Designing a nanobody against a Caerostris BTB domain-containing protein

The target was a BTB domain-containing protein from Caerostris, possibly just one domain of it: MKEDIWRRRGNCWTIGERFELDRQMGLLTDVVFVVGKDGSTSNFKAHKVILASGSPVFEKMFCGTPRDDTNLFRIPDVTSMGFKSVLDSLYDQEVSLSDLKNAFETYVAANKYEVARLMMQAELYVSREVTRDTALKILVIAAKLKMRNVIKRCTSVIEDNADYILASDNFITMPWKIVKRIMKMKLKASQMQVLYAAARWRNINGTC

The starting nanobody, numbered sequentially along its chain, was: EVQLVESGGGLVQAGGSLRLSCVASGINVRTRAMAWYRQPPGNERDWVATILGKRIAYADSVKGRFTVSRDNAKNTLYLQMNSLEPEDTATYYCWDYNSKIWGQGTLVTVSS

The predicted pose of the binder on its target:
Amino acid sequence: MKEDIWRRRGNCWTIGERFELDRQMGLLTDVVFVVGKDGSTSNFKAHKVILASGSPVFEKMFCGTPRDDTNLFRIPDVTSMGFKSVLDSLYDQEVSLSDLKNAFETYVAANKYEVARLMMQAELYVSREVTRDTALKILVIAAKLKMRNVIKRCTSVIEDNADYILASDNFITMPWKIVKRIMKMKLKASQMQVLYAAARWRNINGTC
Amino acid sequence: EVQLVESGGGLVQAGGSLRLSCVASGINVRTRAMAWYRQPPGNERDWVATILGKRIAYADSVKGRFTVSRDNAKNTLYLQMNSLEPEDTATYYCWDYNSKIWGQGTLVTVSS
Repeated sequence: MKEDIWRRRGNCWTIGERFELDRQMGLLTDVVFVVGKDGSTSNFKAHKVILASGSPVFEKMFCGTPRDDTNLFRIPDVTSMGFKSVLDSLYDQEVSLSDLKNAFETYVAANKYEVARLMMQAELYVSREVTRDTALKILVIAAKLKMRNVIKRCTSVIEDNADYILASDNFITMPWKIVKRIMKMKLKASQMQVLYAAARWRNINGTC
Repeated sequence: EVQLVESGGGLVQAGGSLRLSCVASGINVRTRAMAWYRQPPGNERDWVATILGKRIAYADSVKGRFTVSRDNAKNTLYLQMNSLEPEDTATYYCWDYNSKIWGQGTLVTVSS
């Protein structure tokens, strides 16, 4: 029992794998995060040196603090799942994105902590989920989050499927800012189809 | 919350084989660092093996004879024990490093 950690040395584990085991054991961890939105929180233990080496945000958080700094941080602006993905990425663990919600939550957390590899992974996942049926809804979120590669993918799909998308029920539910963006695209539709779609949107959403 | 349930123990002759199972709930075995331990009668719990991702570490006394695996779909951890010796007689426990939860154990008796 007492020598479990030392026995790992004979098994050709990488340094990253050893630190991940230590993280799960709570061994030599020196920081705790209380993470979650809307009162639902989870606690995460970690090693400051690992986090700081992979994130300039964590570096500033830990290295700019006086010697009597807190080892407990409350993180109310990202989800527990998104934060877990950031930690897993910084410990060189595989991050599995299971759906769009998790991918967007992961992007938000990765962006906050400037973990570029994880941001790109989340963008790639969302981009693969863009279809002519999902492009509008994804574009709304991607524009808010400034997910450049996802916006580019959504734009391509909307341009190539303009006749289908402009006629869809989803189109009339779009906010004006998104409609305005769509109207500036190189749409594969006639000018009359575009004008009719704009009129249809204004008829449903207009206040005049 | 977290619950680990071991099974598959029993009586076996020296040189024989057994496969132990640990069914988990409240955790995901795919991502957890987990271990097998054993407690011989009247002795302390001894480490048998640890699994994390695709990495497995074994105690020297079982290396080459015991194999850890998992089935992510069944959320189950396995211990395949071959070439069993009387010294392998123990109650075998499953362990999750993160939650620090033990299973109830399953008794393995190896007769000479």

Every structure and outcome here is a computational prediction, and none comes from an experiment.

With arginine in place of the binder's Tyr97, the nanobody was predicted to hold the target far more loosely than the starting design, which remained the template for further mutations. In CDR3, Tyr97 had rested against the target's Leu21 and Met25, and the mutant found no reliable binding position. A charged side chain probably made a poor partner for that greasy pair.

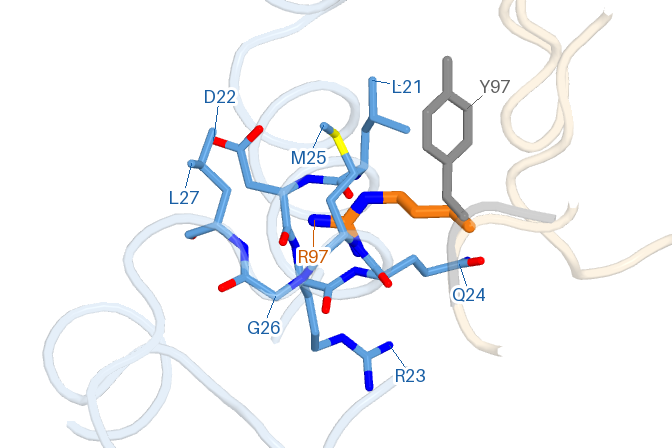
Arginine in place of Tyr97, overlaid on the template's pose near Leu21 and Met25, with the old side chain gray, the new one orange and target residues blue. Here and below, any dashes link polar atoms that lie close in one sampled model; the discussion ignores those that don't recur across predictions.

Putting phenylalanine in place of Thr50, in CDR2, left the template much the better predicted binder. The threonine had only grazed the target's Trp13 and Leu21. The mutant could not be placed with confidence, perhaps because there was no room for a ring.

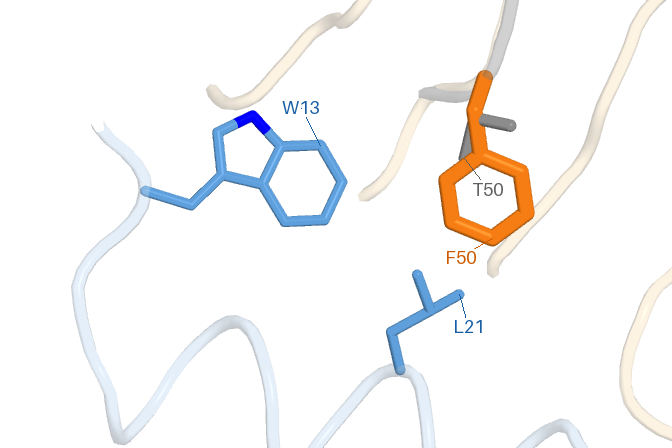
Phenylalanine in place of Thr50, overlaid on the template's pose near the target's Trp13 and Leu21.

With asparagine in place of Arg30, isoleucine in place of Arg55 and methionine in place of Tyr58, the modelled grip was looser than before. In CDR2, Arg55 had formed a salt bridge with the target's Glu17, hydrogen-bonded to the Cys12 backbone and leaned on Trp13. Isoleucine, uncharged and unable to donate that bond, only touched Glu17. The binder's Ala57 also lost Trp13, and neither of the other new residues made steady contact. Position 55 was the likeliest cause, though it was not changed alone.

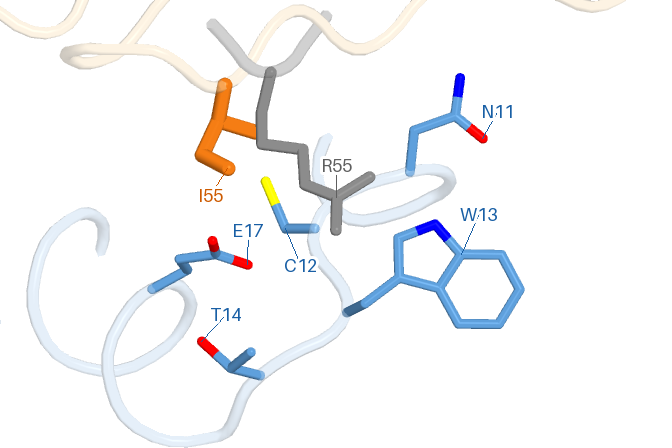
Isoleucine in place of Arg55, near the target's Cys12, Trp13 and Glu17.

The mutant with tyrosine in place of Ala57 lost predicted affinity. This small CDR2 residue had sat against the target's Trp13, and with tyrosine there no dependable pose emerged. The bulky ring may have crowded the contact.

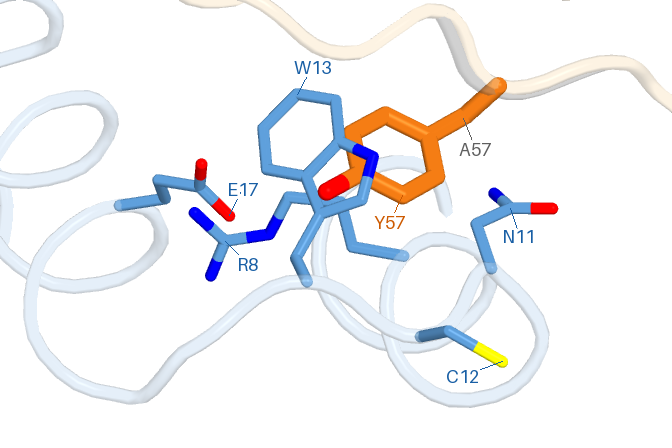
Tyrosine in place of Ala57, overlaid on the template's pose near the target's Arg8 and Trp13.

Given valine in place of Ala33, phenylalanine in place of Ala57 and glutamate in place of Asn98, the binder was expected to hold on far more loosely. In CDR1, Ala33 had nestled against the target's Gln24 and hydrogen-bonded to it through its backbone, while Asn98 had brushed the same residue. No convincing complex formed. Another ring at 57 was suspect, but any of the three mutations could have contributed.

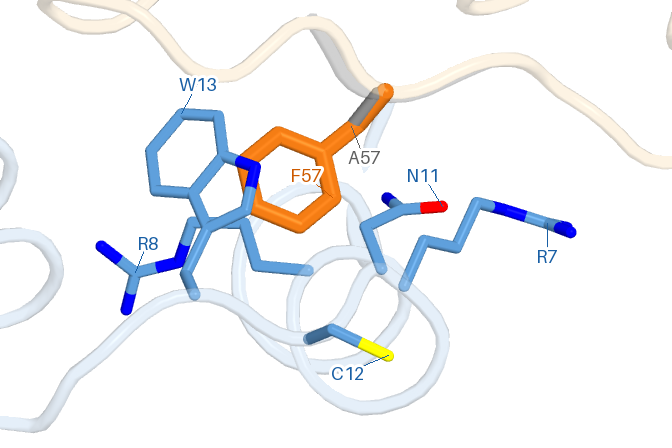
Phenylalanine in place of Ala57, overlaid on the template's pose near the target's Arg8 and Trp13.

Combining phenylalanine in place of Arg30, leucine in place of Ile56 and lysine in place of Tyr97 left the template far ahead in predicted binding. Arg30 and Ile56 had only skimmed the target's Ser96 and Trp13, respectively. The mutant's placement was uncertain, and suspicion fell mainly on trading Tyr97's hydrophobic contacts for a charge again.

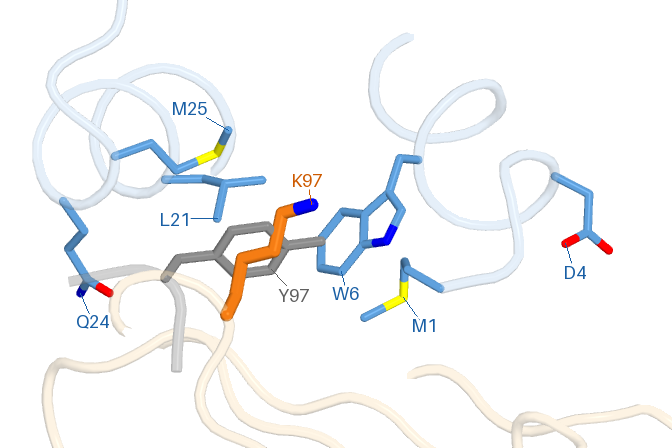
Lysine in place of Tyr97, near the target's Leu21, Gln24 and Met25.

With valine in place of Thr50, tyrosine in place of Leu52 and glutamate in place of Tyr97, the computed grip was far looser. Leu52, in CDR2, had fitted against the target's Trp13, Glu20 and Leu21, so both binder residues that pressed on Leu21 changed at once. No trustworthy pose remained, and the blame could not be divided.

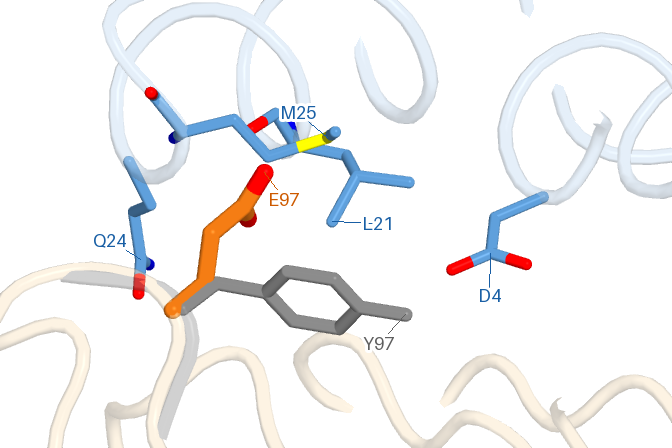
Glutamate in place of Tyr97, overlaid on the template's pose near the target's Leu21 and Met25.

The mutant with glutamine in place of Asn98 gained predicted affinity and became the template. Asparagine had hardly reached from CDR3 to the target's Gln24, whereas glutamine settled against it. One extra methylene apparently closed the gap, although the binder's framework Tyr37 lost contact with the target's Met1.

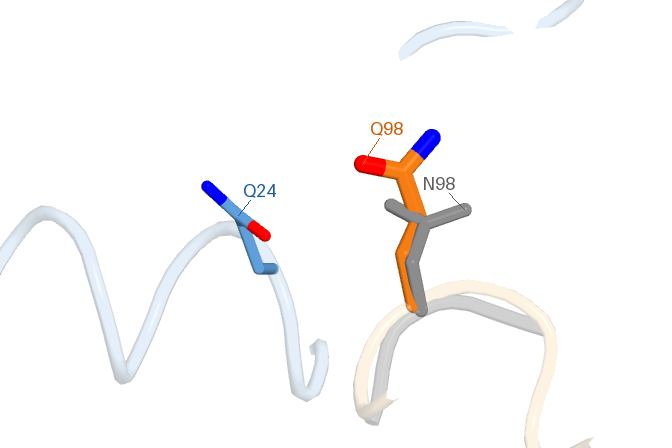
Glutamine in place of Asn98, beside the target's Gln24.

With phenylalanine in place of Leu52, the modelled binder held on more loosely than the template. The ring kept the target's Trp13 and Glu20 but exchanged Leu21 for Glu17. The binder's Tyr97 also came off Leu21, while Tyr37 regained Met1. Uncovering the hydrophobic Leu21 plausibly cost more than the new contacts returned.

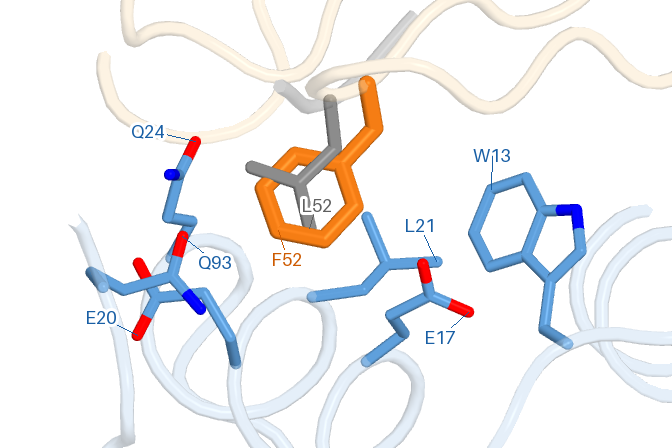
Phenylalanine in place of Leu52, among the target's Trp13, Glu17, Glu20 and Leu21.

Once arginine stood in place of Gly53, the template was outperformed in predicted binding, and this mutant replaced it. Glycine had made no steady contact. Arginine reached out from CDR2 to form a salt bridge with the target's Asp88, lie against Gln93 and hydrogen-bond to the Glu94 backbone. These gains seemingly outweighed both the nearby positive charge of the target's Lys84 and the loss of a salt bridge from the binder's Arg30 to Glu94.

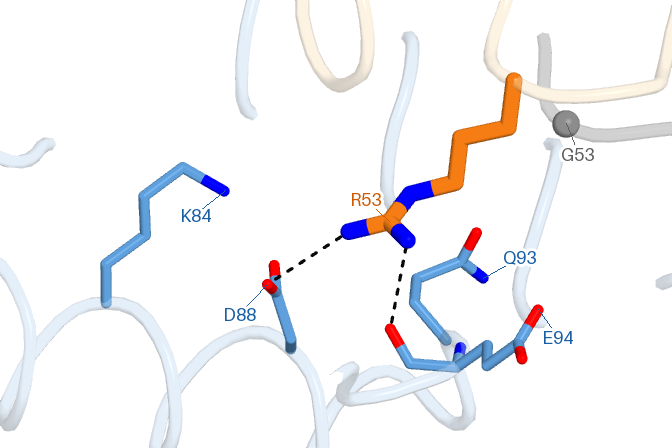
Arginine in place of Gly53, near the target's Lys84, Asp88, Gln93 and Glu94.

With isoleucine in place of Arg32, the predicted grip was about the same as before, and the template stayed. Both side chains merely grazed the target's Gln24, which suggested that this CDR1 position contributed little.

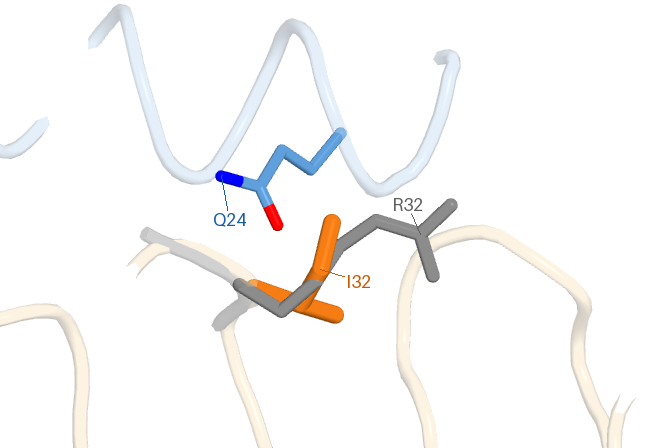
Isoleucine in place of Arg32, near the target's Gln24.

The mutant with asparagine in place of Arg32, arginine in place of Ile56 and glutamate in place of Ala57 gained computed affinity, and all three mutations entered the template. Ala57 had been touching the target's Arg9 and Trp13. Glutamate lay against Ile5, Arg8 and Trp13 and hydrogen-bonded to Trp13, while the binder's Arg55 drew up against Cys12. Asn32 only brushed Gln24 and Arg56 had no steady partner, so the contacts pointed to position 57 without proving it responsible.

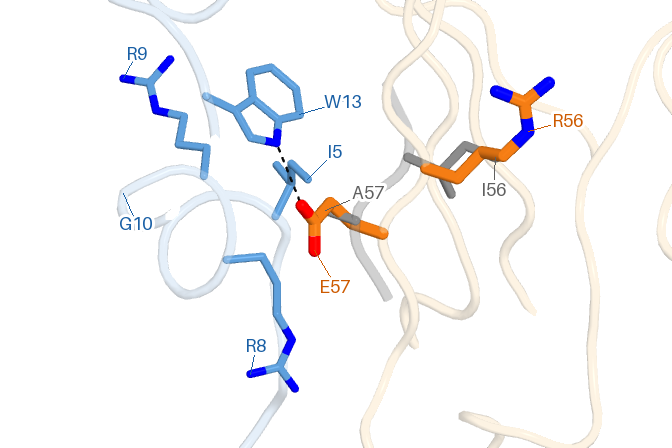
Glutamate in place of Ala57 and arginine in place of Ile56, near the target's Ile5, Arg8 and Trp13.

With serine in place of Glu57, the binder was predicted to hold on more loosely. Serine made only glancing contact with the target's Arg8, Arg9, Gly10 and Trp13. The hydrogen bond was gone, and the binder's Arg55 no longer pressed on Cys12. The site appeared to reward glutamate's reach and its carboxylate, without the bulk of the rings tried earlier.

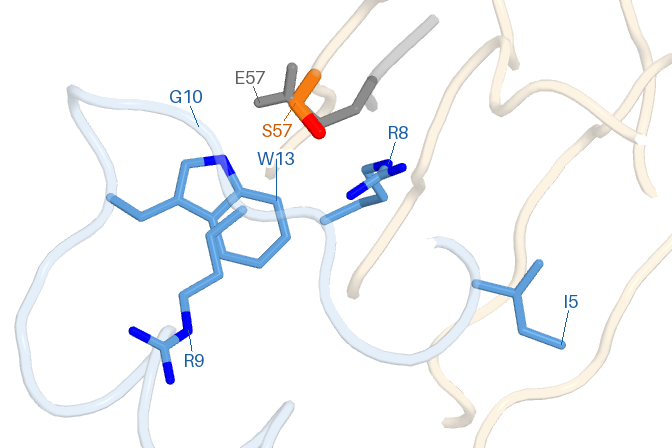
Serine in place of Glu57, near the target's Ile5, Arg8 and Trp13.

Putting lysine in place of Arg55 roughly matched the template's predicted binding, and arginine was retained. Lysine fitted less closely against the target's Cys12 but preserved the bond to its backbone, the Trp13 contact and the Glu17 salt bridge. Either long, positive side chain seemed able to do what isoleucine could not.

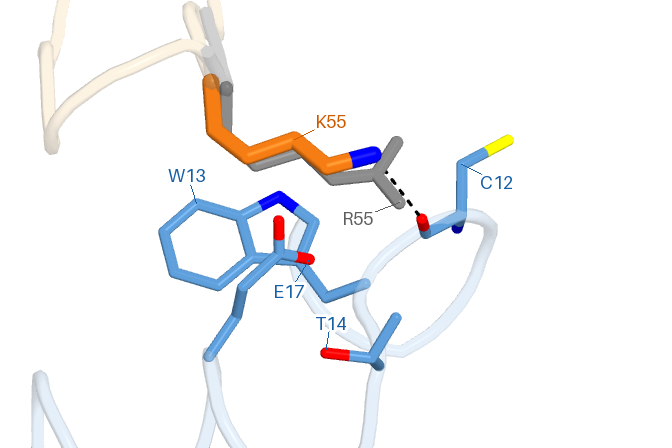
Lysine in place of Arg55, near the target's Cys12, Trp13 and Glu17.

With glutamate in place of Leu52, the modelled grip was far looser. The binder shifted to a different pose, where Glu52 formed a salt bridge with the target's Arg74. In the original site, a carboxylate would have faced nonpolar Trp13 and Leu21 and the like charge of Glu20, which probably explained the move.

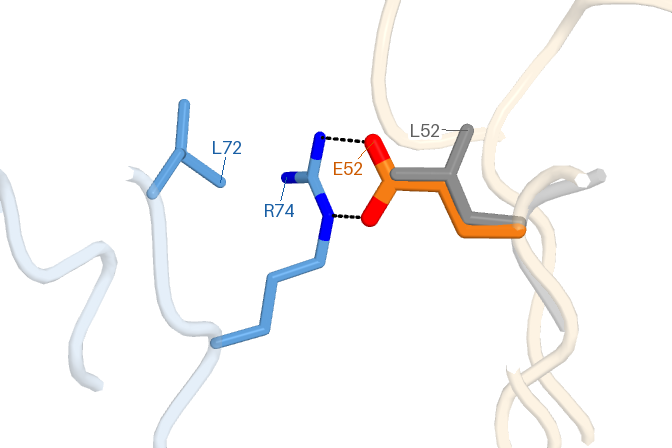
Glutamate in place of Leu52, near the target's Leu72 and Arg74, with the template overlaid on the mutant's pose.

The mutant with leucine in place of Tyr58 kept about the same predicted affinity and was not carried forward. This CDR2 residue hydrogen-bonded to the target's Arg8 through its backbone, which leucine did too, so the ring appeared dispensable.

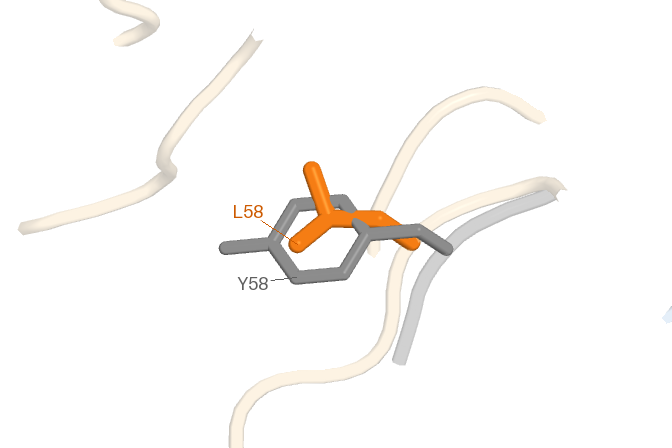
Leucine in place of Tyr58, with no target residue close enough to be drawn.

With arginine in place of Gln98, the binder was expected to hold on more loosely. Arginine still lay against the target's Gln24, but it brought a positive charge close to Arg23, a likely repulsion that neutral glutamine avoided.

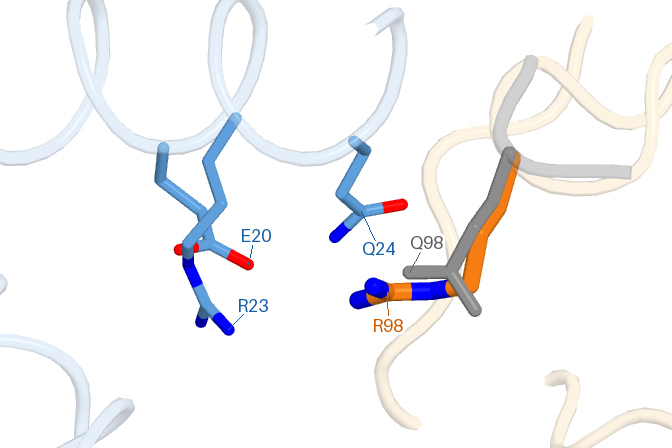
Arginine in place of Gln98, near the target's Glu20, Arg23 and Gln24.

Introducing leucine in place of Arg30, glutamate in place of Arg53 and serine in place of Tyr58 left the template much the better predicted binder. Glu53 lost all of arginine's contacts and sat near the target's similarly charged Glu94. Leu30 and Ser58 had no steady partners, and the binder's Thr31 lost its hydrogen bond to Lys84. New contacts from the binder's Thr50, Leu52 and Lys54 to Trp13, Glu17 and Glu94, respectively, did not compensate. The charge reversal was the probable cause, though it was not isolated.

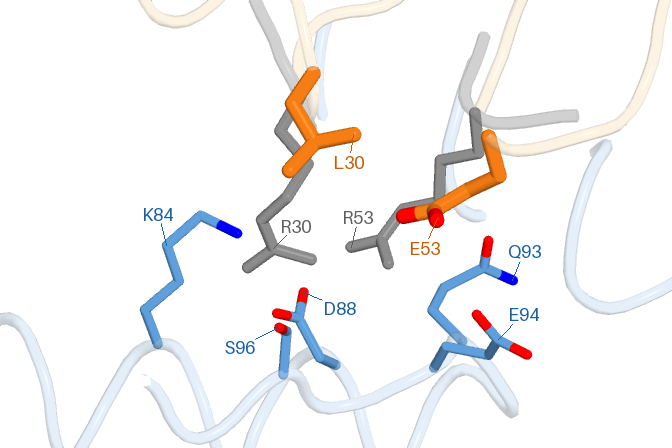
Glutamate in place of Arg53 and leucine in place of Arg30, near the target's Asp88, Glu94 and Ser96.

The best design carried Asn32, Arg53, Arg56, Glu57 and Gln98. It had a confidently modelled interface and was predicted to bind far better than the starting nanobody: EVQLVESGGGLVQAGGSLRLSCVASGINVRTNAMAWYRQPPGNERDWVATILRKRREYADSVKGRFTVSRDNAKNTLYLQMNSLEPEDTATYYCWDYQSKIWGQGTLVTVSS

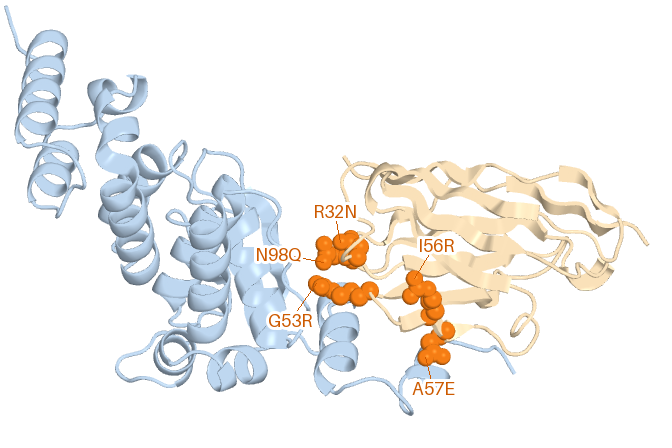
The final complex, with the target pale blue, the binder pale orange and side chains that differ from the start as orange spheres.

Taken together, the predictions favored hydrophobic cover for the target's Trp13, Leu21 and Met25, supplied by the binder's Leu52 and Tyr97. Around that core they favored arginine at 53 facing the target's Asp88, arginine or lysine at 55 facing Glu17, glutamate at 57 beside Arg8 and Trp13, and neutral glutamine at 98 against Gln24. The backbones of the binder's Thr31 and Ala33 also held Gln24, while framework residues Glu44, Arg45, Trp47 and Asp60 engaged the target from Lys2 to Arg8, though those framework positions were never varied.

Binder positions 32 and 58 tolerated the single mutations tried. The predictions argued against charge at 52 or 97, aromatic rings at 50, 52 or 57, serine at 57 and positive charge at 98. Less certainly, because other mutations came with them, they also disfavored an acid at 53 and a nonpolar side chain at 55.